# Substitutions in a nanobody against a YCII-related protein

The target was a YCII-related domain-containing protein from Actinomycetes, and the binder was a 118-residue nanobody. All structures here were modeled, and all binding outcomes were predicted from those models rather than measured.

Target sequence: MSLNSASPSIGRRLFAGQAFVLLVEYTAPLERIDELLDAHRAWLDSHFADGTFLVSGPRVPREGGTILATGESRSQLEQVICHDPFVQAGAARYQIVEFTPTRGPYA

Starting nanobody: EVQLVESGGGLVQPGGSLRLSCAASGYPFSELALGWYRQAPGKGREFVAAITSDGKTYYADSVKGRFTISRDNSKNTVYLQMNSLRAEDTAVYYCAAFATGRLGGFYWGQGTQVTVSS

Modelled complex:
Amino acid sequence: MSLNSASPSIGRRLFAGQAFVLLVEYTAPLERIDELLDAHRAWLDSHFADGTFLVSGPRVPREGGTILATGESRSQLEQVICHDPFVQAGAARYQIVEFTPTRGPYA
Amino acid sequence: EVQLVESGGGLVQPGGSLRLSCAASGYPFSELALGWYRQAPGKGREFVAAITSDGKTYYADSVKGRFTISRDNSKNTVYLQMNSLRAEDTAVYYCAAFATGRLGGFYWGQGTQVTVSS
Repeated sequence: MSLNSASPSIGRRLFAGQAFVLLVEYTAPLERIDELLDAHRAWLDSHFADGTFLVSGPRVPREGGTILATGESRSQLEQVICHDPFVQAGAARYQIVEFTPTRGPYA
Repeated sequence: EVQLVESGGGLVQPGGSLRLSCAASGYPFSELALGWYRQAPGKGREFVAAITSDGKTYYADSVKGRFTISRDNSKNTVYLQMNSLRAEDTAVYYCAAFATGRLGGFYWGQGTQVTVSS
């Protein structure tokens, strides 16, 4: 055990349970995406604040986005995702890749 | 494309009950997450209840203990049982469906009016 009581908060697991890669694909022109971007970012920020989302960013090239998330189950993440303003406006669709973190400095 | 058809709306007295139904087609029903939203005059559409593909339920605080969402995969139907209705529950209720993946998306029904007379 390389992590111990000396610095327990450093290198702690970032995932409260399972890990999720949320793959966002835009289904509308970028002009429409840009119109929704402030609302989408507000939704992202609420889930950064509650700890569900760990990091997000636009894809390169800008055809969508990626969100690294944590949660209890895929169905919890589906409930979170369905309130994304992009999704509600029909401007994006998601794929979810679930994995169990077992290795690495943040597992 | 997912198509959603609501039924069961109507006029009801305060304290009464209604059951809304929503039949879904055009996508494997067992893979859909389903929900109900409502829109009162002059207001935005607000979340009411959801049921995931694996049966987990979620409710807005304003309806907890009074409304129950359920699904019957053999009938491709989601239900909203509304009990102890109040004037503030008056709204157009919309069925919604959500799925991830290439053929997924978020889909709305046409809505059904619920009116609770005060």

Numbering is sequential along each chain, without an antibody scheme. The nanobody sat against a helical stretch of the target and a nearby strand. Its framework residues Tyr37 and Phe47 met target His83, while CDR2 residues Thr52 and Tyr58 rested on target Ser75 and Gln79. In CDR3, Phe98 and Phe106 covered the patch around target Cys82 and Val87, and residues 100 to 102 followed the target strand. This design was the first lead, and each round's substitutions were made in the current lead and compared with it.

Round 1. Given Ala50Gly + Thr52Tyr + Phe106Tyr, predicted binding dropped. The variant had no reliable placement on the target, so its contacts were unknown. Phe106 had lain against target Cys82, Val87 and Gln88, where an added hydroxyl may have been awkward to bury. The starting design stayed in the lead.

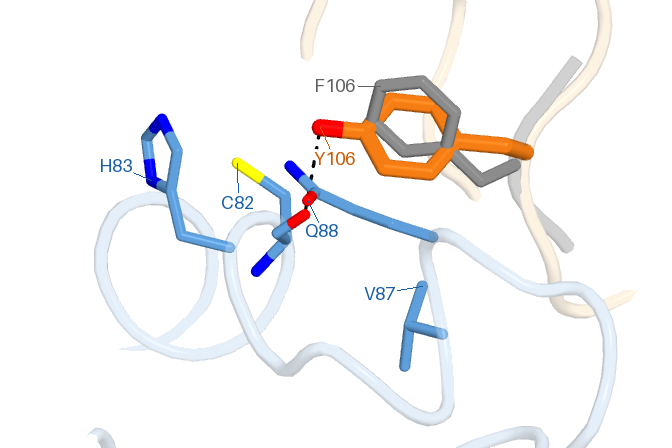
Phe106Tyr near target Cys82, Val87 and Gln88, with the old side chain gray, the new one orange and target residues blue. These views use one predicted model apiece and draw its polar contacts as dashes; some don't hold up in repeat predictions, and the text doesn't count them.

Round 2. When Lys56Met + Phe98Met + Thr100Phe was modeled, the complex was destabilized, and its arrangement became uncertain. Phe98 had spanned target Glu78, Ile81, Cys82 and Val87, a surface that flexible methionine might cover less well than a flat ring.

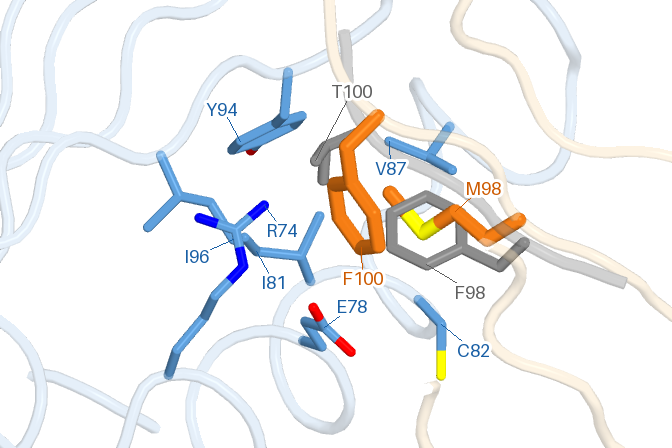
Thr100Phe + Phe98Met near target Glu78, Ile81, Tyr94 and Ile96.

Round 3. The predicted effect of Thr52Asn + Thr100Phe + Gly101Tyr on binding was strongly negative. No dependable pose emerged. Thr100 had nestled against target Tyr94 and Ile96, and Gly101 had formed a backbone-to-backbone hydrogen bond with that tyrosine. Two large rings could have crowded this close approach.

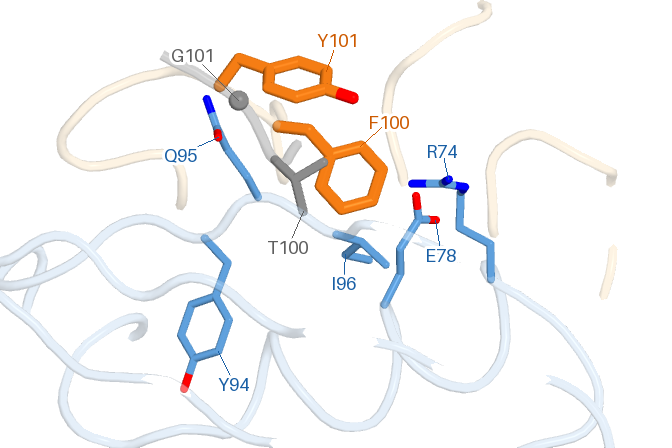
Thr100Phe + Gly101Tyr laid onto the lead's pose, near target Tyr94, Gln95 and Ile96.

Round 4. The Thr52Ile + Tyr58Arg + Phe106Gly change greatly hurt predicted binding and left the pose unresolved. It removed the ring resting on target Gln79 and the whole side chain at binder position 106, probably sacrificing packing in two places.

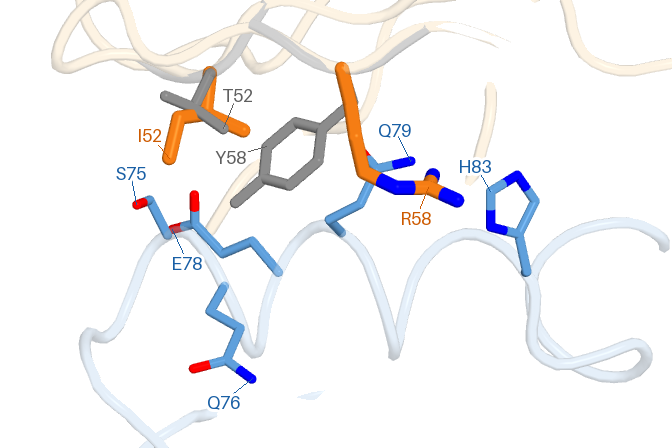
Tyr58Arg + Thr52Ile laid onto the lead's pose, near target Ser75 and Gln79.

Round 5. With Thr52Ile + Tyr58His + Phe106Tyr, predicted binding fell sharply. Both rings remained aromatic, yet the model could not place the variant with confidence. Isoleucine lacks the hydroxyl of Thr52, which may have suited polar target Ser75.

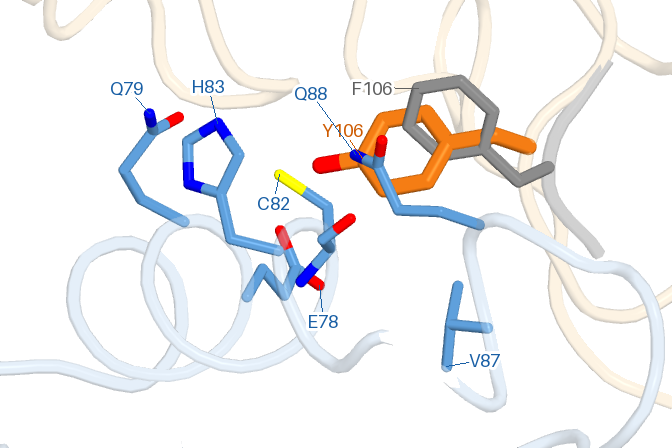
Phe106Tyr laid onto the lead's pose, near target Cys82, Val87 and Gln88.

Round 6. Modeling Thr52His + Arg102Tyr + Gly104Asp gave a much less stable complex, with no clear pose. Arg102 had bonded to target Arg93 through its backbone, which tyrosine could also supply, and Gly104 had only grazed that arginine. Crowding by histidine beside target Ser75 was one possible cause.

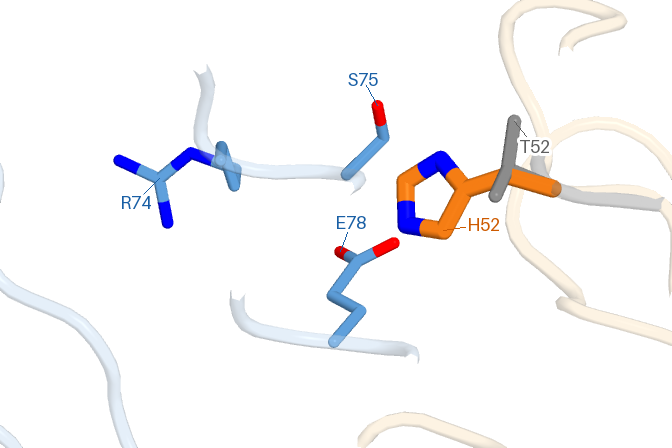
Thr52His laid onto the lead's pose, near target Arg74, Ser75 and Glu78.

Round 7. The computed effect of Tyr58Phe + Phe98Asn + Arg102Ser was strongly negative. The new contacts could not be established, but small, polar asparagine seemed a poor replacement for the ring covering target Ile81, Cys82 and Val87.

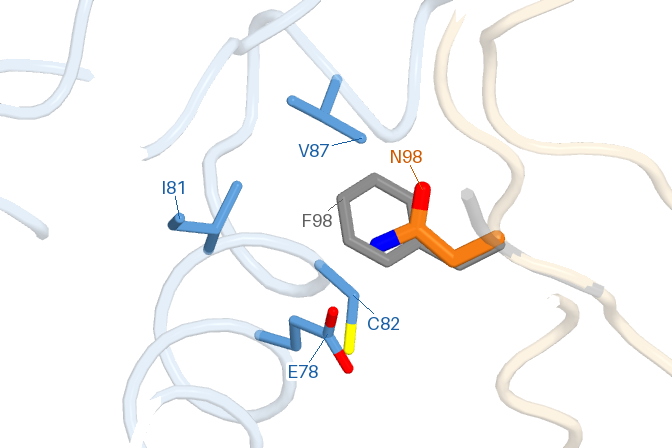
Phe98Asn laid onto the lead's pose, near target Glu78, Ile81, Cys82 and Val87.

Round 8. The Ala50Asn + Phe98Asn + Gly101Tyr change badly hurt predicted binding. No pose was convincing. Besides losing the Phe98 ring, the variant gave up the glycine facing target Tyr94, whose backbone freedom may have helped the loop meet the strand.

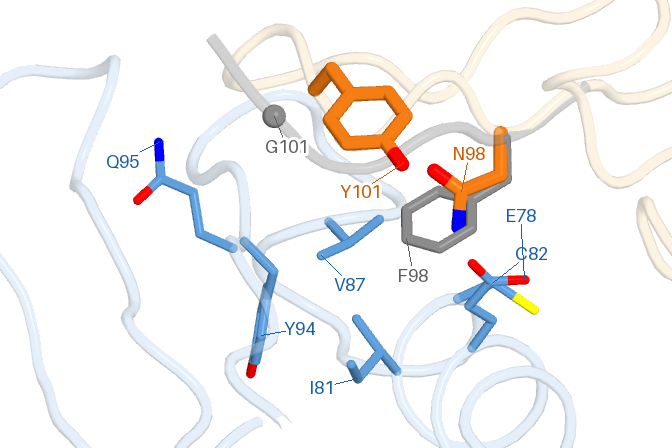
Phe98Asn + Gly101Tyr laid onto the lead's pose, near target Ile81, Val87 and Tyr94.

Round 9. Given Phe98Val + Thr100Ser + Phe106Thr, predicted binding dropped steeply, and the placement was unreliable. All three side chains shrank. Losing both phenylalanines probably left too little nonpolar surface against target Cys82 and Val87.

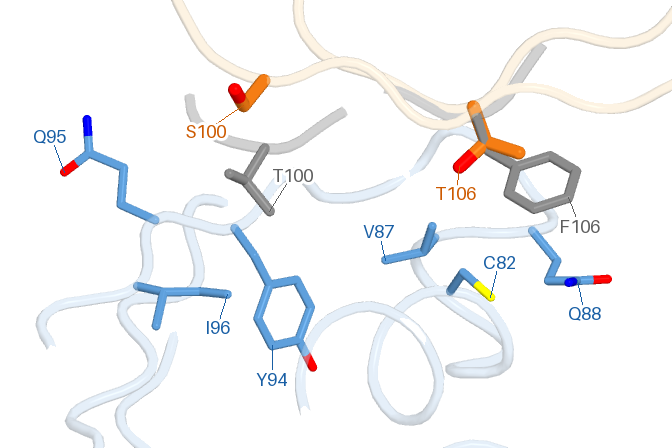
Phe106Thr + Thr100Ser laid onto the lead's pose, near target Cys82, Val87, Tyr94 and Ile96.

Round 10. When Thr52Ser + Phe98Leu + Phe106His was modeled, the complex was greatly destabilized and had no trustworthy pose. Leucine offered less area and histidine more polarity than the rings they replaced, either of which might have loosened packing around target Val87.

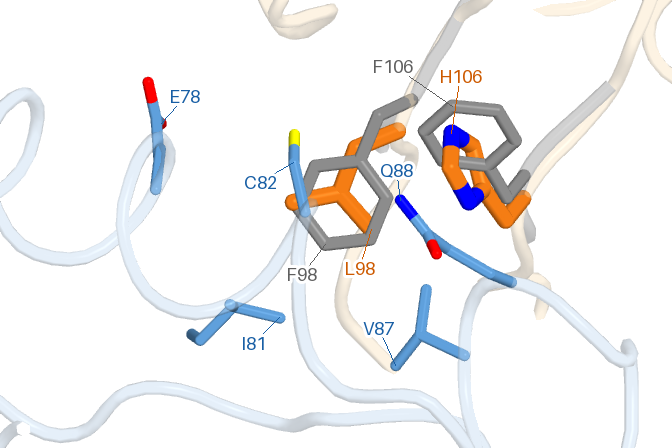
Phe98Leu + Phe106His near target Ile81, Cys82, Val87 and Gln88.

Round 11. The predicted effect of Thr52Val + Phe98Tyr + Phe106Leu was strongly negative. These conservative substitutions left the pose in doubt. Valine removed a hydroxyl beside target Ser75, while tyrosine added one to the ring beside target Ile81, possibly mismatching both surroundings.

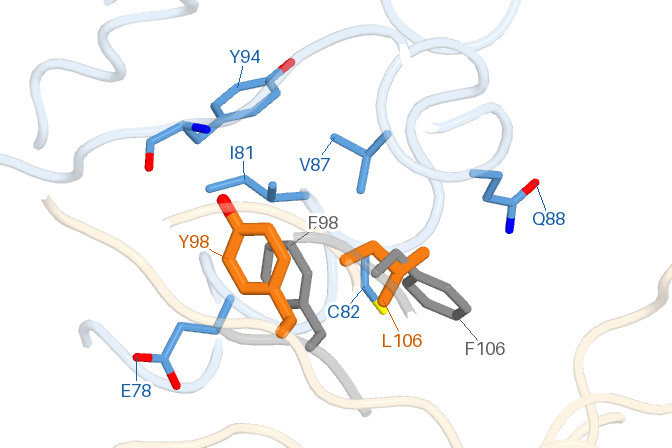
Phe98Tyr + Phe106Leu near target Ile81, Cys82, Val87 and Gln88.

Round 12. The Ala50Ile + Asp54His + Phe98Tyr change severely hurt predicted binding, again without a settled pose. Ala50 and Asp54 had only brushed target Gln79 and Ser75, respectively. Their bulkier replacements may have lacked room, although the tyrosine was equally suspect.

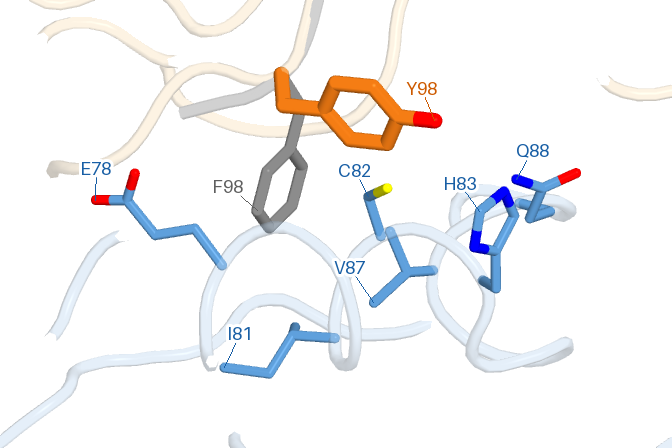
Phe98Tyr laid onto the lead's pose, near target Glu78, Ile81, Cys82 and Val87.

Round 13. With Tyr58Phe + Arg102Asn + Phe106Leu, predicted binding declined sharply, and no reliable pose formed. Phenylalanine kept a ring for target Gln79, and leucine kept a nonpolar group for target Val87, so the old contacts did not readily explain the loss.

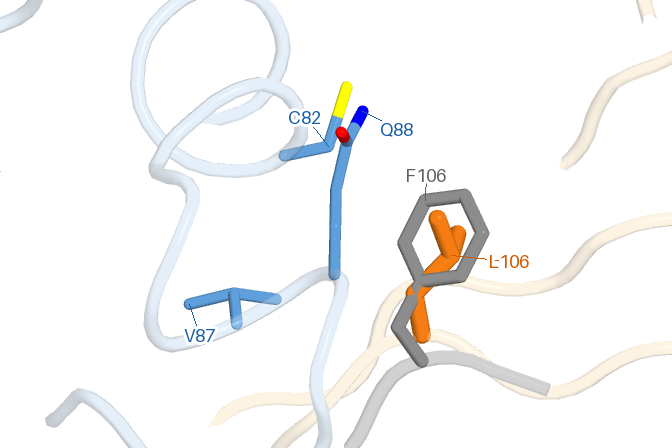
Phe106Leu near target Cys82, Val87 and Gln88.

Round 14. Modeling Thr100Ala + Gly101Asp + Arg102Ser strongly destabilized the complex and obscured its arrangement. All three positions had followed the target strand. Alanine offered little packing for target Ile96, and replacing the glycine may have disturbed the backbone bond to target Tyr94.

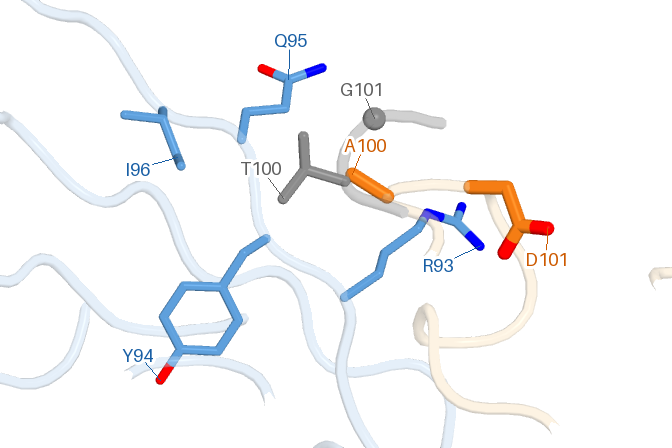
Thr100Ala + Gly101Asp laid onto the lead's pose, near target Arg93, Tyr94 and Ile96.

Round 15. The predicted effect of Thr100Ser + Arg102Asp + Phe106Met on binding was positive. Ser100 still packed against target Ile96 but no longer against Tyr94. Asp102 exchanged the backbone bond to target Arg93 for a hydrogen bond to target Gln95, and losing a positive charge near that arginine may have helped. Met106 kept target Cys82 and Val87, while the binder's Trp108 took over the contact with target Gln88. All three substitutions entered the current lead, with none separately credited.

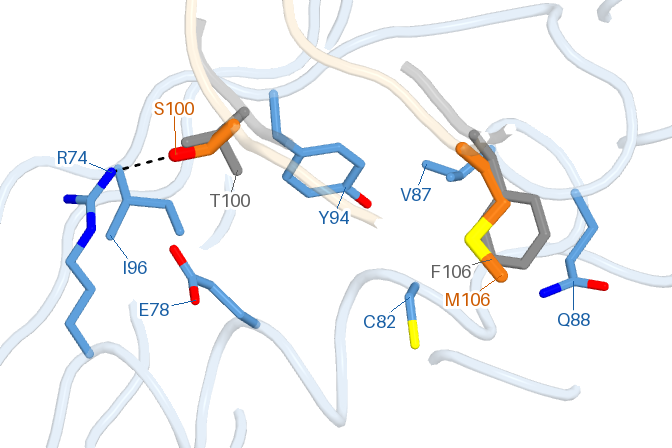
Thr100Ser + Phe106Met near target Cys82, Val87, Tyr94 and Ile96.

Round 16. The Thr52Ile + Tyr58Phe + Asp102Glu change greatly hurt predicted binding, and the pose became uncertain. Longer glutamate may have disrupted the bond to target Gln95. Two hydroxyls were also removed near target Ser75 and Gln79, so the cause remained open.

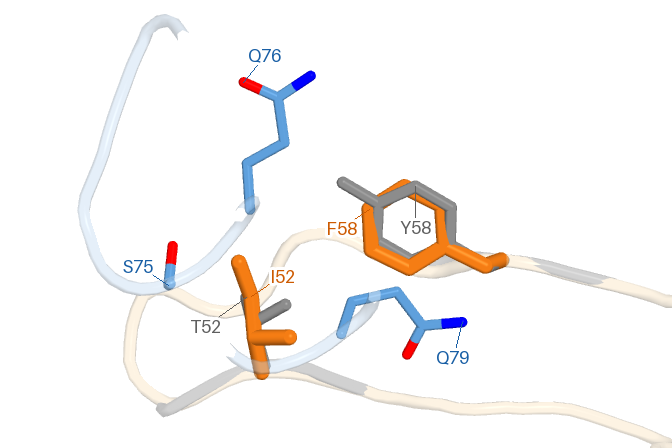
Tyr58Phe + Thr52Ile laid onto the lead's pose, near target Ser75, Gln76 and Gln79.

Round 17. Given Ala50Asp + Tyr58Ser + Phe98Leu, predicted binding dropped far below the current lead's. The variant could not be placed reliably. It introduced a charge near target Gln79 and gave up two rings, probably thinning the packing along the helical surface.

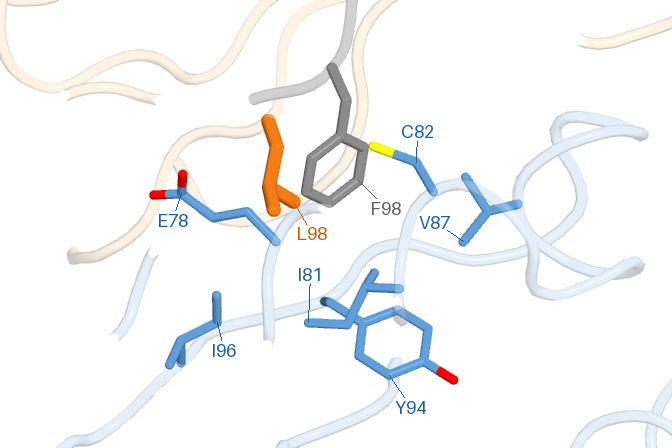
Phe98Leu near target Glu78, Ile81, Cys82 and Val87.

Round 18. When Ala33Leu + Ser100Thr + Asp102Thr was modeled, the complex was greatly stabilized. In CDR1, Ala33 had scarcely reached target Glu78, whereas Leu33 packed against Glu78, Gln79 and Cys82, apparently filling unused space. The restored Thr100 contacted target Tyr94 and Ile96 and hydrogen-bonded to target Arg74. Thr102 traded the Gln95 bond for a backbone bond to target Arg93. The gains seemingly outweighed two lost contacts, binder Met106 with target Cys82 and binder Trp108 with target Gln88. This variant became the current lead, though no single substitution could claim the improvement.

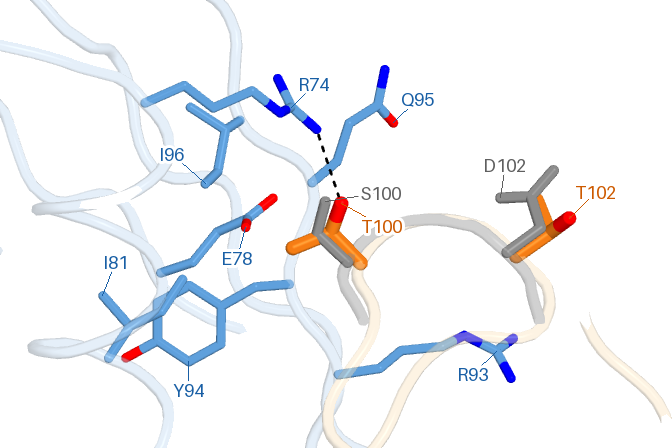
Ser100Thr + Asp102Thr near target Arg74, Arg93, Tyr94 and Ile96.

Round 19. The predicted effect of Asp54Met + Tyr58Met + Gly104Phe was strongly negative. Met54 lost the hydrogen bond that Asp54 made to target Ser75 in the current lead, while Met58 still packed against target Gln79. Phe104 reached target Val87, Arg93 and Tyr94, far more than glycine had. However, binder Thr100 left target Tyr94 and Ile96 for Glu78, and binder Gly101 lost its backbone bond. The new ring may have pushed CDR3 off the strand, and the variant was set aside.

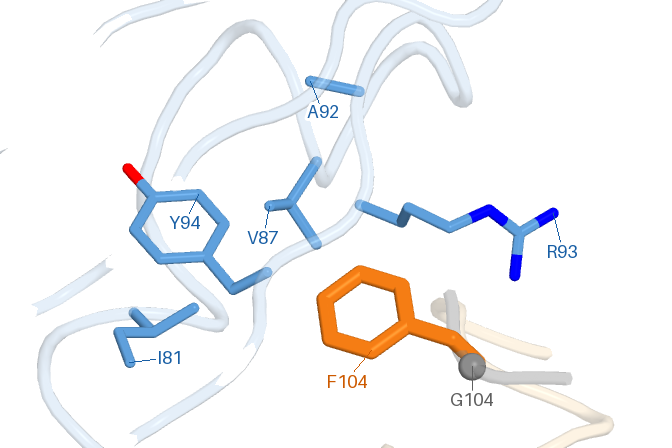
Gly104Phe near target Val87, Arg93 and Tyr94.

The best design overall came from round 18. It differed from the start by Ala33Leu + Arg102Thr + Phe106Met and was predicted to bind far better, with moderate confidence in its interface.

Final nanobody: EVQLVESGGGLVQPGGSLRLSCAASGYPFSELLLGWYRQAPGKGREFVAAITSDGKTYYADSVKGRFTISRDNSKNTVYLQMNSLRAEDTAVYYCAAFATGTLGGMYWGQGTQVTVSS

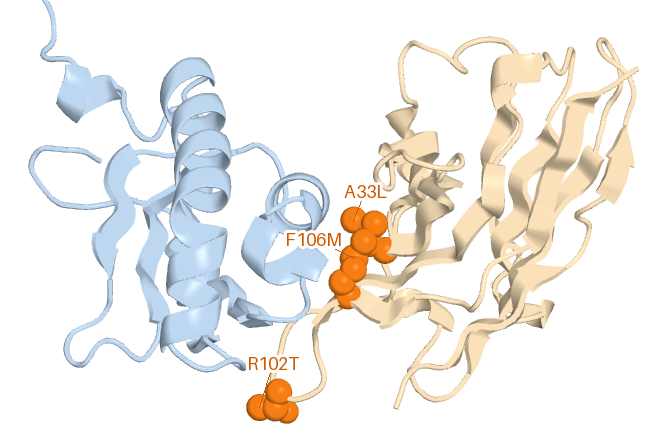
The final complex, with the target pale blue, the binder pale orange and the side chains that differ from the start as orange spheres.

The predictions favored nonpolar coverage of the target's helical surface. In the binder, that meant Leu33 against target Glu78, Gln79 and Cys82, Phe98 against target Glu78, Ile81, Cys82 and Val87, and Met106 against Val87. Binder Tyr37 and Phe47, never varied, packed on target His83, with the tyrosine hydrogen-bonding to both His83 and Gln88. In CDR2, the models favored keeping small, polar Thr52 and Asp54 beside target Ser75, and the Tyr58 ring on target Gln79.

Along the target strand, they favored compact binder residues: Thr100 for packing and a hydrogen bond to target Arg74, then Gly101 and Thr102 for backbone bonds to target Tyr94 and Arg93. They disfavored variants that replaced Phe98, Thr52 or Tyr58, or put bulk at binder positions 100, 101 or 104. Because substitutions always came in threes, these remained tendencies of the combinations tried.